The target was a bacterial glutaredoxin.

Target sequence: MAKVRMYCTRFCPYCIMAIRLLTKKGQEIEKIFVDDDPSLRDHMIEESQGRTTVPQIFIDEAHIGGYTDMVQLDHNDALDSLLTAEAAI

Starting nanobody, numbered sequentially along the chain: EVQLVESGGGLVQAGGSLGLSCSASGLISSIIRMGWYRQAPGKQREFVARILDSGSIRYADTVKGRFTISRDNAKNTVYLQMNSLKPEDTAVYYCSSILRPYGTYWGQGTLVTVSS

Backbone model:
Amino acid sequence: MAKVRMYCTRFCPYCIMAIRLLTKKGQEIEKIFVDDDPSLRDHMIEESQGRTTVPQIFIDEAHIGGYTDMVQLDHNDALDSLLTAEAAI
Amino acid sequence: EVQLVESGGGLVQAGGSLGLSCSASGLISSIIRMGWYRQAPGKQREFVARILDSGSIRYADTVKGRFTISRDNAKNTVYLQMNSLKPEDTAVYYCSSILRPYGTYWGQGTLVTVSS
């Protein structure tokens, strides 16, 4: 399985939904909570090409985007191949 | 509309080398992954190599040490350098890409034939 890292806040609905989707696929998630931490928030923005919202999701350090981006990739059968890092068939 | 176009296929003798390229064109918002798959006659399409926009690279075990994937982000182009080719490498090679948020796109394929 690929390494998944996610910037989030504790009560963000999209963060909760993103965690549920990835957990349902059996994926472990490194969660980085940016609540009350300006330096982590700045780091998130730098890595996320200027995006300021949570969640921001990374798979093997590739920037996937937010929850809606990830859901769209999943609906298009692209998310599983990113998580397994192997076959697209 | 996004299109992937492969080039560089052809006939080569065993032990030889061949370079493939694949260019993405059309409306492109974000490329997450570019990669190569191949399909030999009568077999399922199989993974060869992929490179993520992070620079993370993976190869199938059957090609490690012989094939090298690289990319030119300014041109939205991925390359596959194939060395020490074997008859078992004969296949149609397909370029693939994952574009956030749209999903996976495929090229038409380019035939590589490795003769003994």

None of these binders was made or assayed; every structure and binding effect described here is a prediction.

The first candidate combined Arg50→Tyr, Ile98→Thr and Leu99→Ile, and the computed verdict was inconsequential. In CDR2, Arg50 had formed a salt bridge with the target's Asp60. Tyrosine instead lay against target Ala85 and hydrogen-bonded to its backbone, and the binder's Arg58 also lost its bridge to Asp60. In CDR3, the smaller threonine only grazed target Ala78 and Leu82, where Ile98 had packed, while position 99 stayed marginal. New packing by the binder's Ile32 on target Leu73 may have helped offset these losses. The starting design remained the parent.

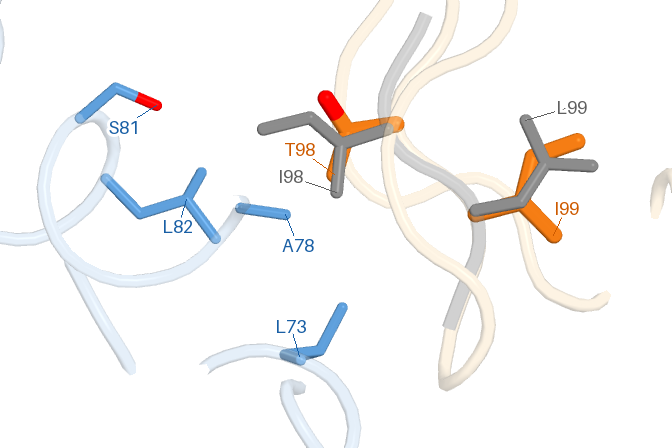
Ile98→Thr and Leu99→Ile beside target Leu73, Ala78, Ser81 and Leu82, with old side chains in gray, new ones in orange and target residues in blue. These views use one predicted model apiece and draw its polar contacts as dashes; the discussion ignores those that don't recur across predictions.

Pro101→Gly yielded a binder predicted to grip the target far more firmly than the parent. The CDR3 proline had rested on target Asp69 and Gln72 and made a backbone hydrogen bond to Asn76, whereas glycine merely brushed this helix. Direct contact therefore did not explain the gain. Glycine allows backbone angles that proline forbids and may have let the loop settle more comfortably; the binder's Arg100 also no longer sat close to the like-charged target Arg51. This candidate became the parent.

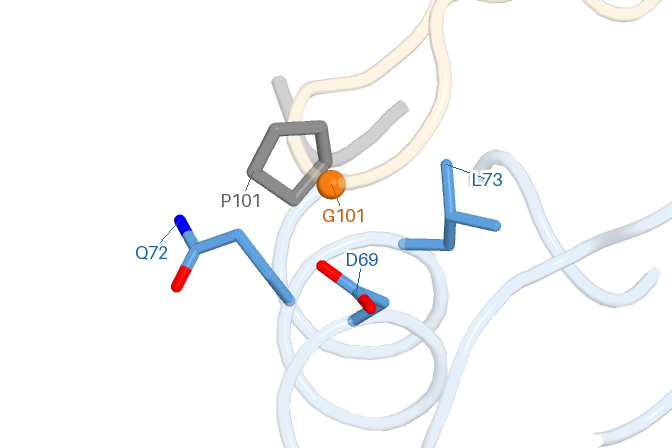
Pro101→Gly with target Asp69, Gln72 and Leu73.

With Arg50→Glu and Arg58→Phe applied, predicted binding was greatly reduced. Both CDR2 arginines had formed salt bridges with target Asp60, and Arg58 had also leaned on Ala85. The candidate could not be placed reliably on the target, so its contacts were unknown. Removing both positive partners of an aspartate and adding a negative charge nearby was a plausible cause. The parent was kept.

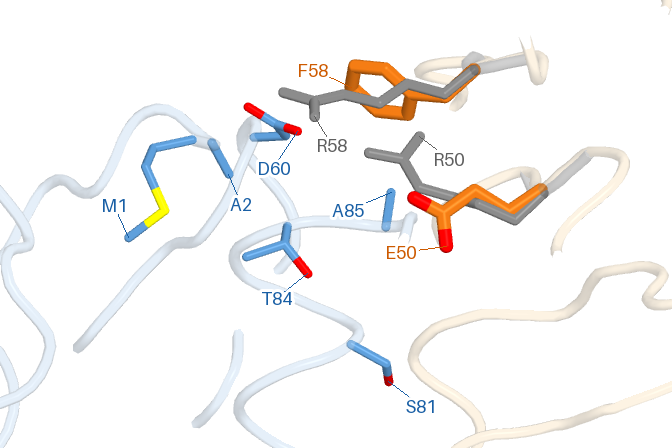
Arg58→Phe and Arg50→Glu, laid onto the parent's pose, near target Asp60, Ser81, Thr84 and Ala85.

Per the model, Arg33→Met, Gly101→Ile and Thr104→Asn together probably lowered affinity. Methionine preserved the packing of CDR1 position 33 on target Leu82. In CDR3, isoleucine made only faint contact with target Gln72 and Asn76, and Asn104 skimmed the stretch from Asn76 to Ser81. Filling the glycine position was a reasonable suspect, although three simultaneous changes left the cause open. None was carried forward.

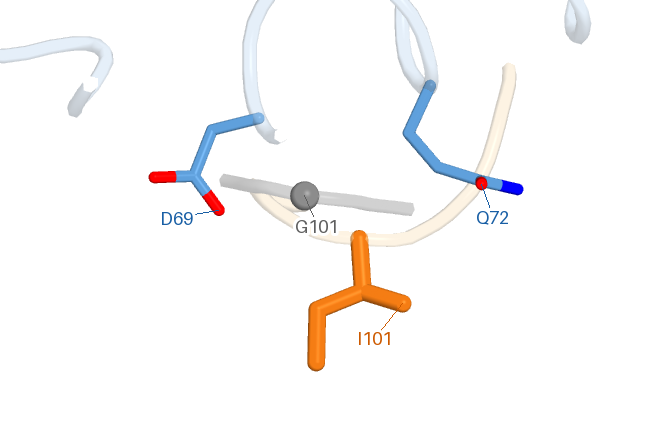
Gly101→Ile next to target Asp69 and Gln72.

Gly101→Glu was assessed alone, and the computed verdict was strongly detrimental. Glutamate gained no real partner, just grazing target Gln72 and Asn76, and the binder's Ile32 came off target Ile64. An acid near target Asp69 could have been unwelcome, but the loop may simply have needed glycine's small size or flexibility. Gly101 stayed.

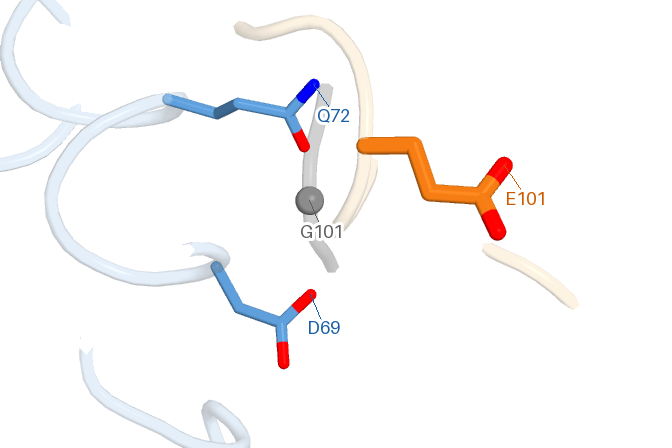
Gly101→Glu alongside target Asp69 and Gln72.

Arg100→Glu gave a binder expected to hold the target far less firmly. This CDR3 arginine had hydrogen-bonded to the backbone of target His63 and lain across Ile64 and Gly65. With glutamate, no trustworthy binding pose emerged. The shorter side chain cannot donate a hydrogen bond as arginine does, and it would have brought negative charge toward target Asp69, so it probably suited the site on neither count. The change was dropped.

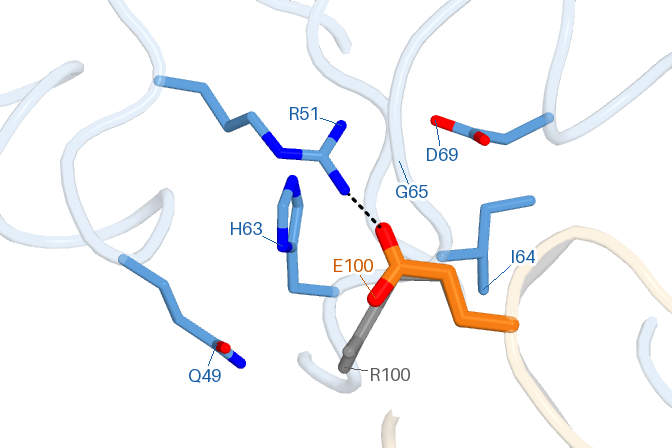
Arg100→Glu among target Arg51, His63, Ile64, Gly65 and Asp69.

With Ile32→Ala and Leu52→Phe in place, binding was presumably reduced in the model. Alanine gave up the packing of CDR1 on target Ile64, and the CDR2 phenylalanine covered target Glu61 as well as Ala62, where leucine had sat. The whole binder shifted. Its Arg58 gained a salt bridge to target Glu61, but Arg50 and Ser54 lost their bonds to target Asp60, and Arg33 left target Leu82. Shrinking one hydrophobic residue while enlarging another may have upset the fit, and the parent stood.

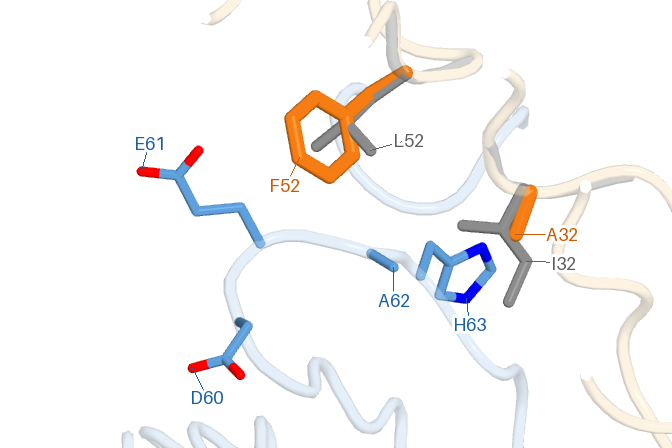
Leu52→Phe and Ile32→Ala, with the old binder laid onto the new pose, beside target Asp60, Glu61, Ala62 and His63.

According to the model, Ile32→Val with Ser54→Arg probably left affinity about the same. Valine fell short of target Ile64. In CDR2, Ser54 had hydrogen-bonded to the backbone of target Asp60 and rested on Glu61 and Ala62; arginine instead formed salt bridges with target Glu47 and Glu61 but also approached the positive Arg5. The binder's Asp53 gained a hydrogen bond to the backbone of target His63. Gains and losses seemed to cancel, and neither change was adopted.

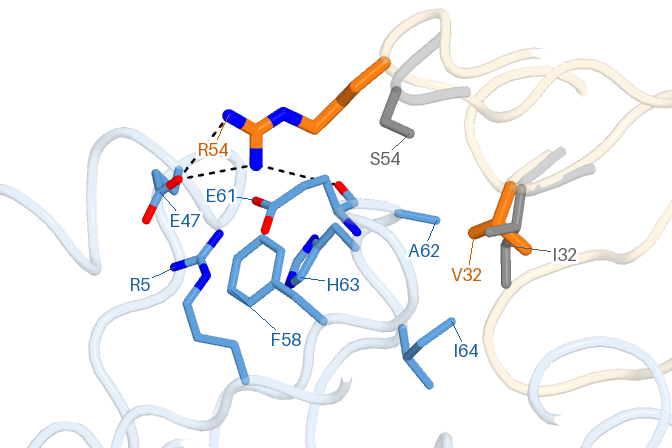
Ser54→Arg and Ile32→Val with target Arg5, Glu47, Glu61, Ala62, His63 and Ile64.

For Ile98→Leu with Gly101→Leu, the predicted effect was severely detrimental. Leu98 packed on target Ala78 and Leu82 as isoleucine had, while Leu101 hardly reached target Gln72 and Asn76. Its neighbors suffered: the binder's Arg100 came off target Ile64, and Tyr102 lost its backbone hydrogen bond to target Asn76. This suggested that a side chain at 101 disturbed the loop, although a cost from Leu98 could not be excluded. The parent was retained.

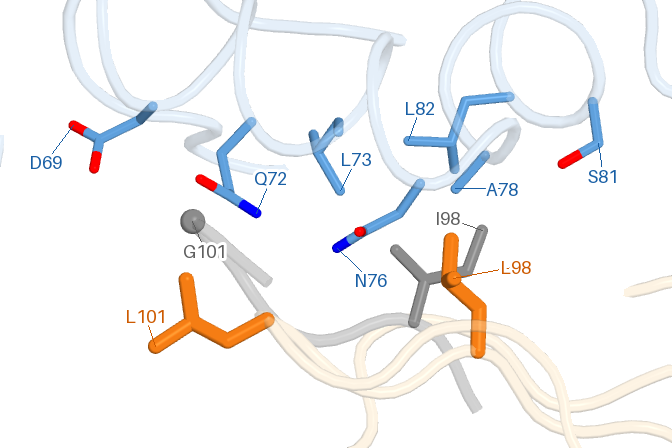
Ile98→Leu and Gly101→Leu facing target Asp69, Gln72, Leu73, Asn76, Ala78 and Leu82.

Gly101→Lys produced a binder whose modelled grip was much weaker than the parent's. Lysine packed on target Asp69, which glycine had only brushed, but formed no salt bridge, and the binder's Ile32 moved from target Ile64 to Leu82. Since both charges had now fared badly here, the likelier problem was having a side chain at all. Glycine was kept.

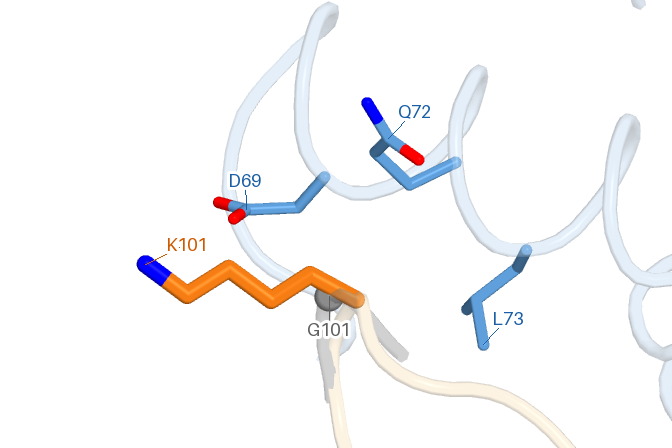
Gly101→Lys beside target Asp69, Gln72 and Leu73.

Once Leu52→Lys and Arg58→Ser were introduced, predicted binding was reduced. Leu52 had simply packed on target Ala62. Lysine kept that contact and added salt bridges to target Asp60 and Glu86 and a hydrogen bond to the backbone of Leu82, while Ser58 contacted target Glu86. However, both original arginine bridges to Asp60 disappeared, that of Arg50 included. The new polar contacts apparently did not repay this loss, or the cost of stripping water from a lysine. The candidate was set aside.

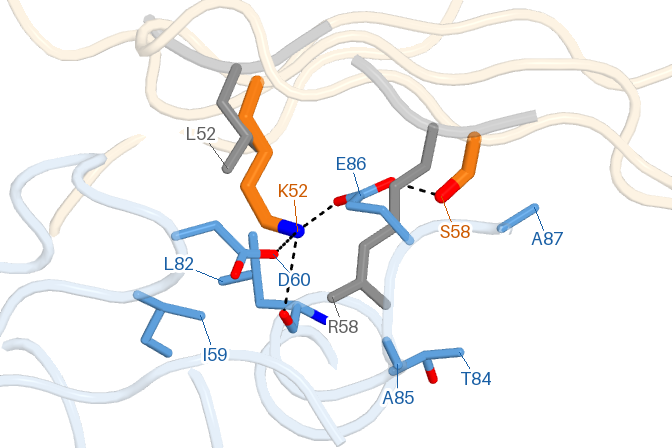
Leu52→Lys and Arg58→Ser near target Asp60, Leu82, Ala85 and Glu86.

The model indicated that Arg50→Lys, Tyr102→Val and Gly103→Gln together probably lowered affinity sharply. Lysine preserved the charge at position 50 but abandoned target Asp60 for the backbones of Ser81 and Thr84, a reminder that lysine need not do arginine's job. In CDR3, Val102 kept the backbone hydrogen bond to target Asn76, and Gln103 packed on that residue, which glycine had scarcely reached. The binder's Ile32 also left target Ile64. No single change could be blamed, and all were discarded.

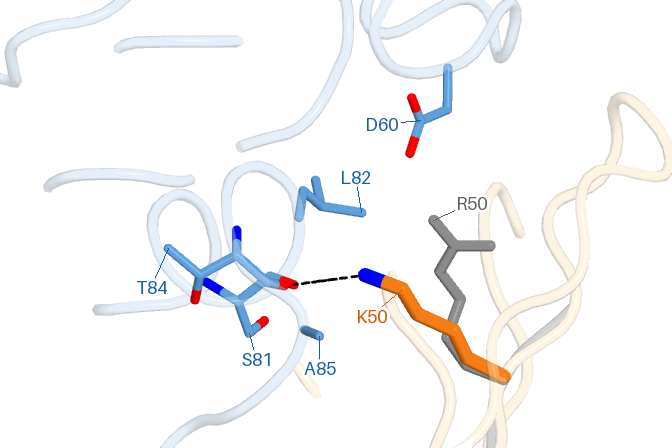
Arg50→Lys with target Asp60, Ser81, Leu82, Thr84 and Ala85.

Arg33→Lys received a computed verdict of inconsequential. Lysine packed on target Leu82 just as arginine had, and nothing else moved appreciably. The contact probably relied on the long hydrocarbon stem that both side chains share. The parent kept Arg33.

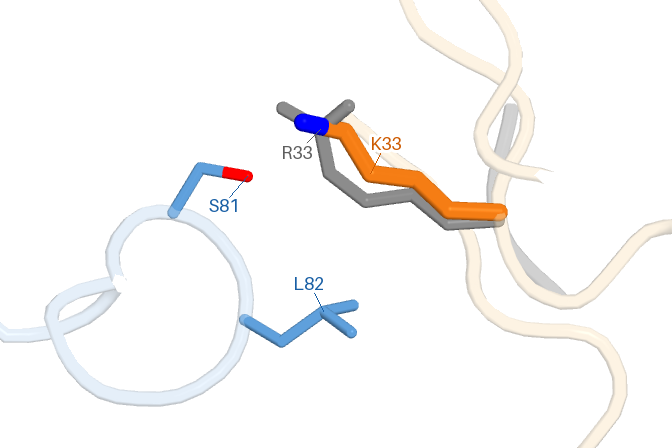
Arg33→Lys next to target Ser81 and Leu82.

Arg33→Ile yielded a binder predicted to grip far less firmly than the parent. Isoleucine still packed on target Leu82, but the binder's Ser54 slipped off target Ala62, and its framework Asp61 drew near the like-charged target Glu86. These small shifts explained the size of the drop poorly. A side chain branched close to the backbone may have fitted worse than the flexible arginine, lysine or methionine. The change was not kept.

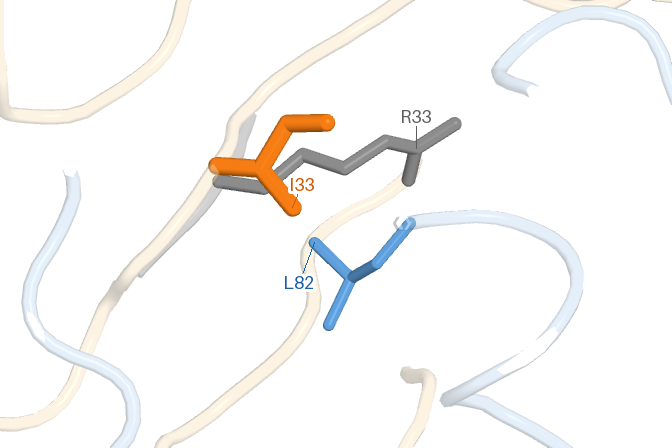
Arg33→Ile against target Leu82.

With Ser30→Leu and Tyr102→Arg applied, binding was presumably enhanced, by the model's account. Position 30 in CDR1 had no lasting contact with the target in either form, and Arg102 made the same backbone hydrogen bond to target Asn76 as tyrosine. Elsewhere, the binder's Arg33 gained a hydrogen bond to target Ser81, while Ile32 left target Ile64. Extra positive charge may have suited this acidic target, but the contacts gave no clear explanation. Both changes passed into the new parent.

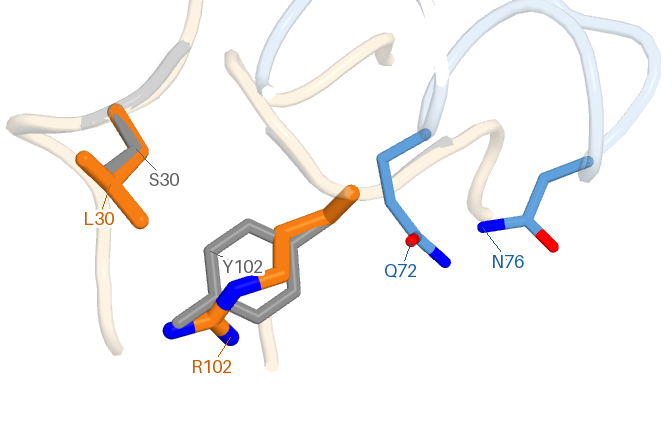
Tyr102→Arg and Ser30→Leu, shown with target Gln72 and Asn76.

Per the model, Asp53→Ser probably lowered affinity a great deal. Both residues only grazed target Ala62 and His63, and the one visible loss was the hydrogen bond from the binder's Arg33 to target Ser81. That hardly accounted for so large an effect. The aspartate may have helped hold CDR2 or nearby side chains in position, and it was retained.

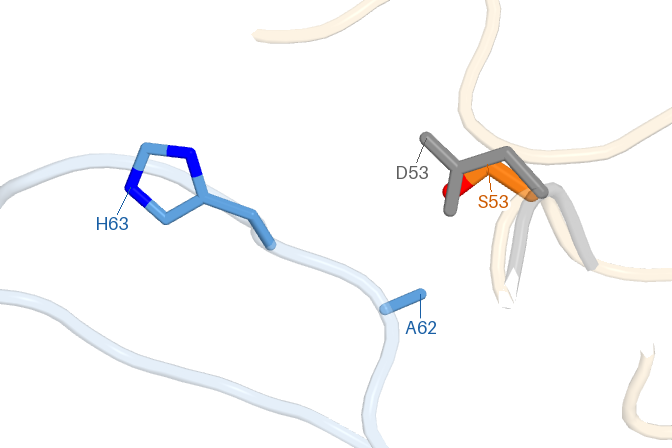
Asp53→Ser beside target Ala62 and His63.

The candidate carrying Arg100→Tyr and Gly101→Phe was computed to be at a heavy disadvantage. Tyrosine preserved the hydrogen bond to the backbone of target His63 and the packing on Ile64, but lost arginine's contact with Asp69. Phenylalanine packed on target Gln72, while the binder's Arg102 lost its backbone hydrogen bond to target Asn76. The result matched the other replacements of Gly101, so it said little about Tyr100 itself. The parent was unchanged.

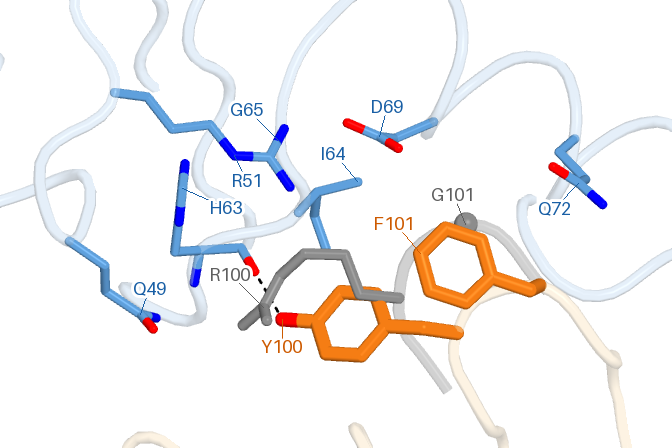
Arg100→Tyr and Gly101→Phe with target His63, Ile64, Gly65, Asp69 and Gln72.

Ile28→Thr, Arg33→Met and Thr104→Arg gave a binder expected to grip more firmly than the parent. Position 28 in CDR1 stayed clear of the target. Methionine kept the packing on target Leu82 but gave up the hydrogen bond to Ser81, which Arg104 now supplied from a position where threonine had made only glancing contacts. Framework Arg45 also packed on target Ile89. Dividing the hydrophobic and polar jobs between two residues may have helped, but Met33 had also appeared in a weaker candidate, and no change was tested alone. This became the parent.

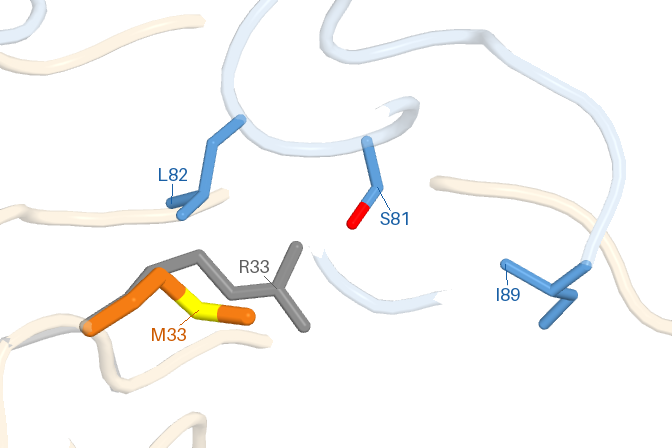
Arg33→Met near target Ser81, Leu82 and Ile89.

With Ser56→Tyr applied, predicted binding was maintained. The CDR2 serine had only skimmed target Asp60, whereas tyrosine lay against both Asp60 and Glu61. Covering charged surface residues with an aromatic ring probably offered little net benefit, and serine stayed.

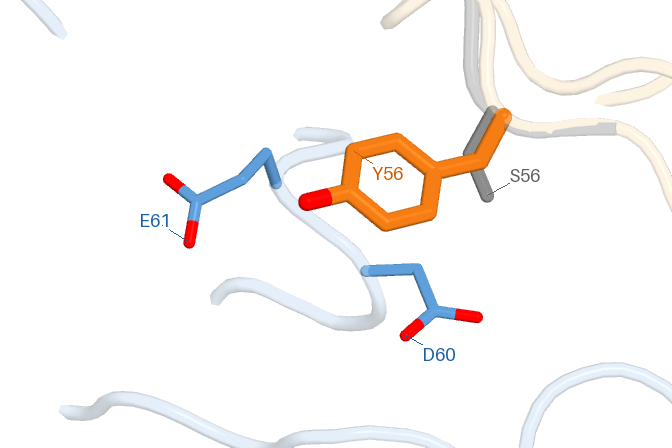
Ser56→Tyr alongside target Asp60 and Glu61.

The best design overall carried Ile28→Thr, Ser30→Leu, Arg33→Met, Pro101→Gly, Tyr102→Arg and Thr104→Arg. It was predicted to bind far better than the starting nanobody, with a confidently modelled interface.

Final sequence: EVQLVESGGGLVQAGGSLGLSCSASGLTSLIIMMGWYRQAPGKQREFVARILDSGSIRYADTVKGRFTISRDNAKNTVYLQMNSLKPEDTAVYYCSSILRGRGRYWGQGTLVTVSS

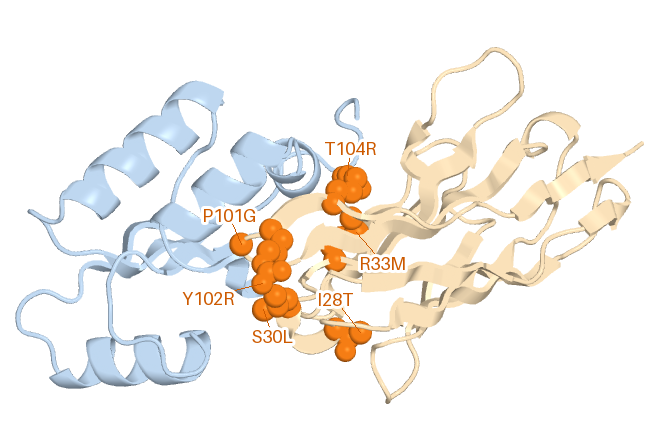
The final complex, with the target in pale blue, the binder in pale orange and side chains that differ from the start as orange spheres.

The predictions favored, most clearly, glycine at binder position 101, opposite the target helix bearing Asp69 and Gln72. Arg100 beside it engaged target His63 and Ile64, and the backbone of residue 102 bonded to target Asn76. Target Ala78 and Leu82 were covered by the hydrophobic Ile98, with a long, unbranched side chain at binder position 33 also on Leu82, and Arg104 offered a hydrogen bond to target Ser81.

In CDR2, the predictions favored Arg50 and Arg58 paired with target Asp60, although one early candidate lost both bridges without a net cost. They also favored keeping Leu52 on target Ala62 and retaining Asp53 despite its slight contact, while positions 54 and 56 seemed more tolerant. Framework Tyr37, Arg45, Phe47 and Trp106 completed the interface on the target's tail, from Ala85 to Ile89.

The changes to avoid, on these predictions, were any replacement of Gly101, glutamate at 100, isoleucine at 33, serine at 53, and exchanging the CDR2 arginine pair for acidic and aromatic residues. Extra contacts alone were a poor guide, and the largest predicted gain came from removing a side chain.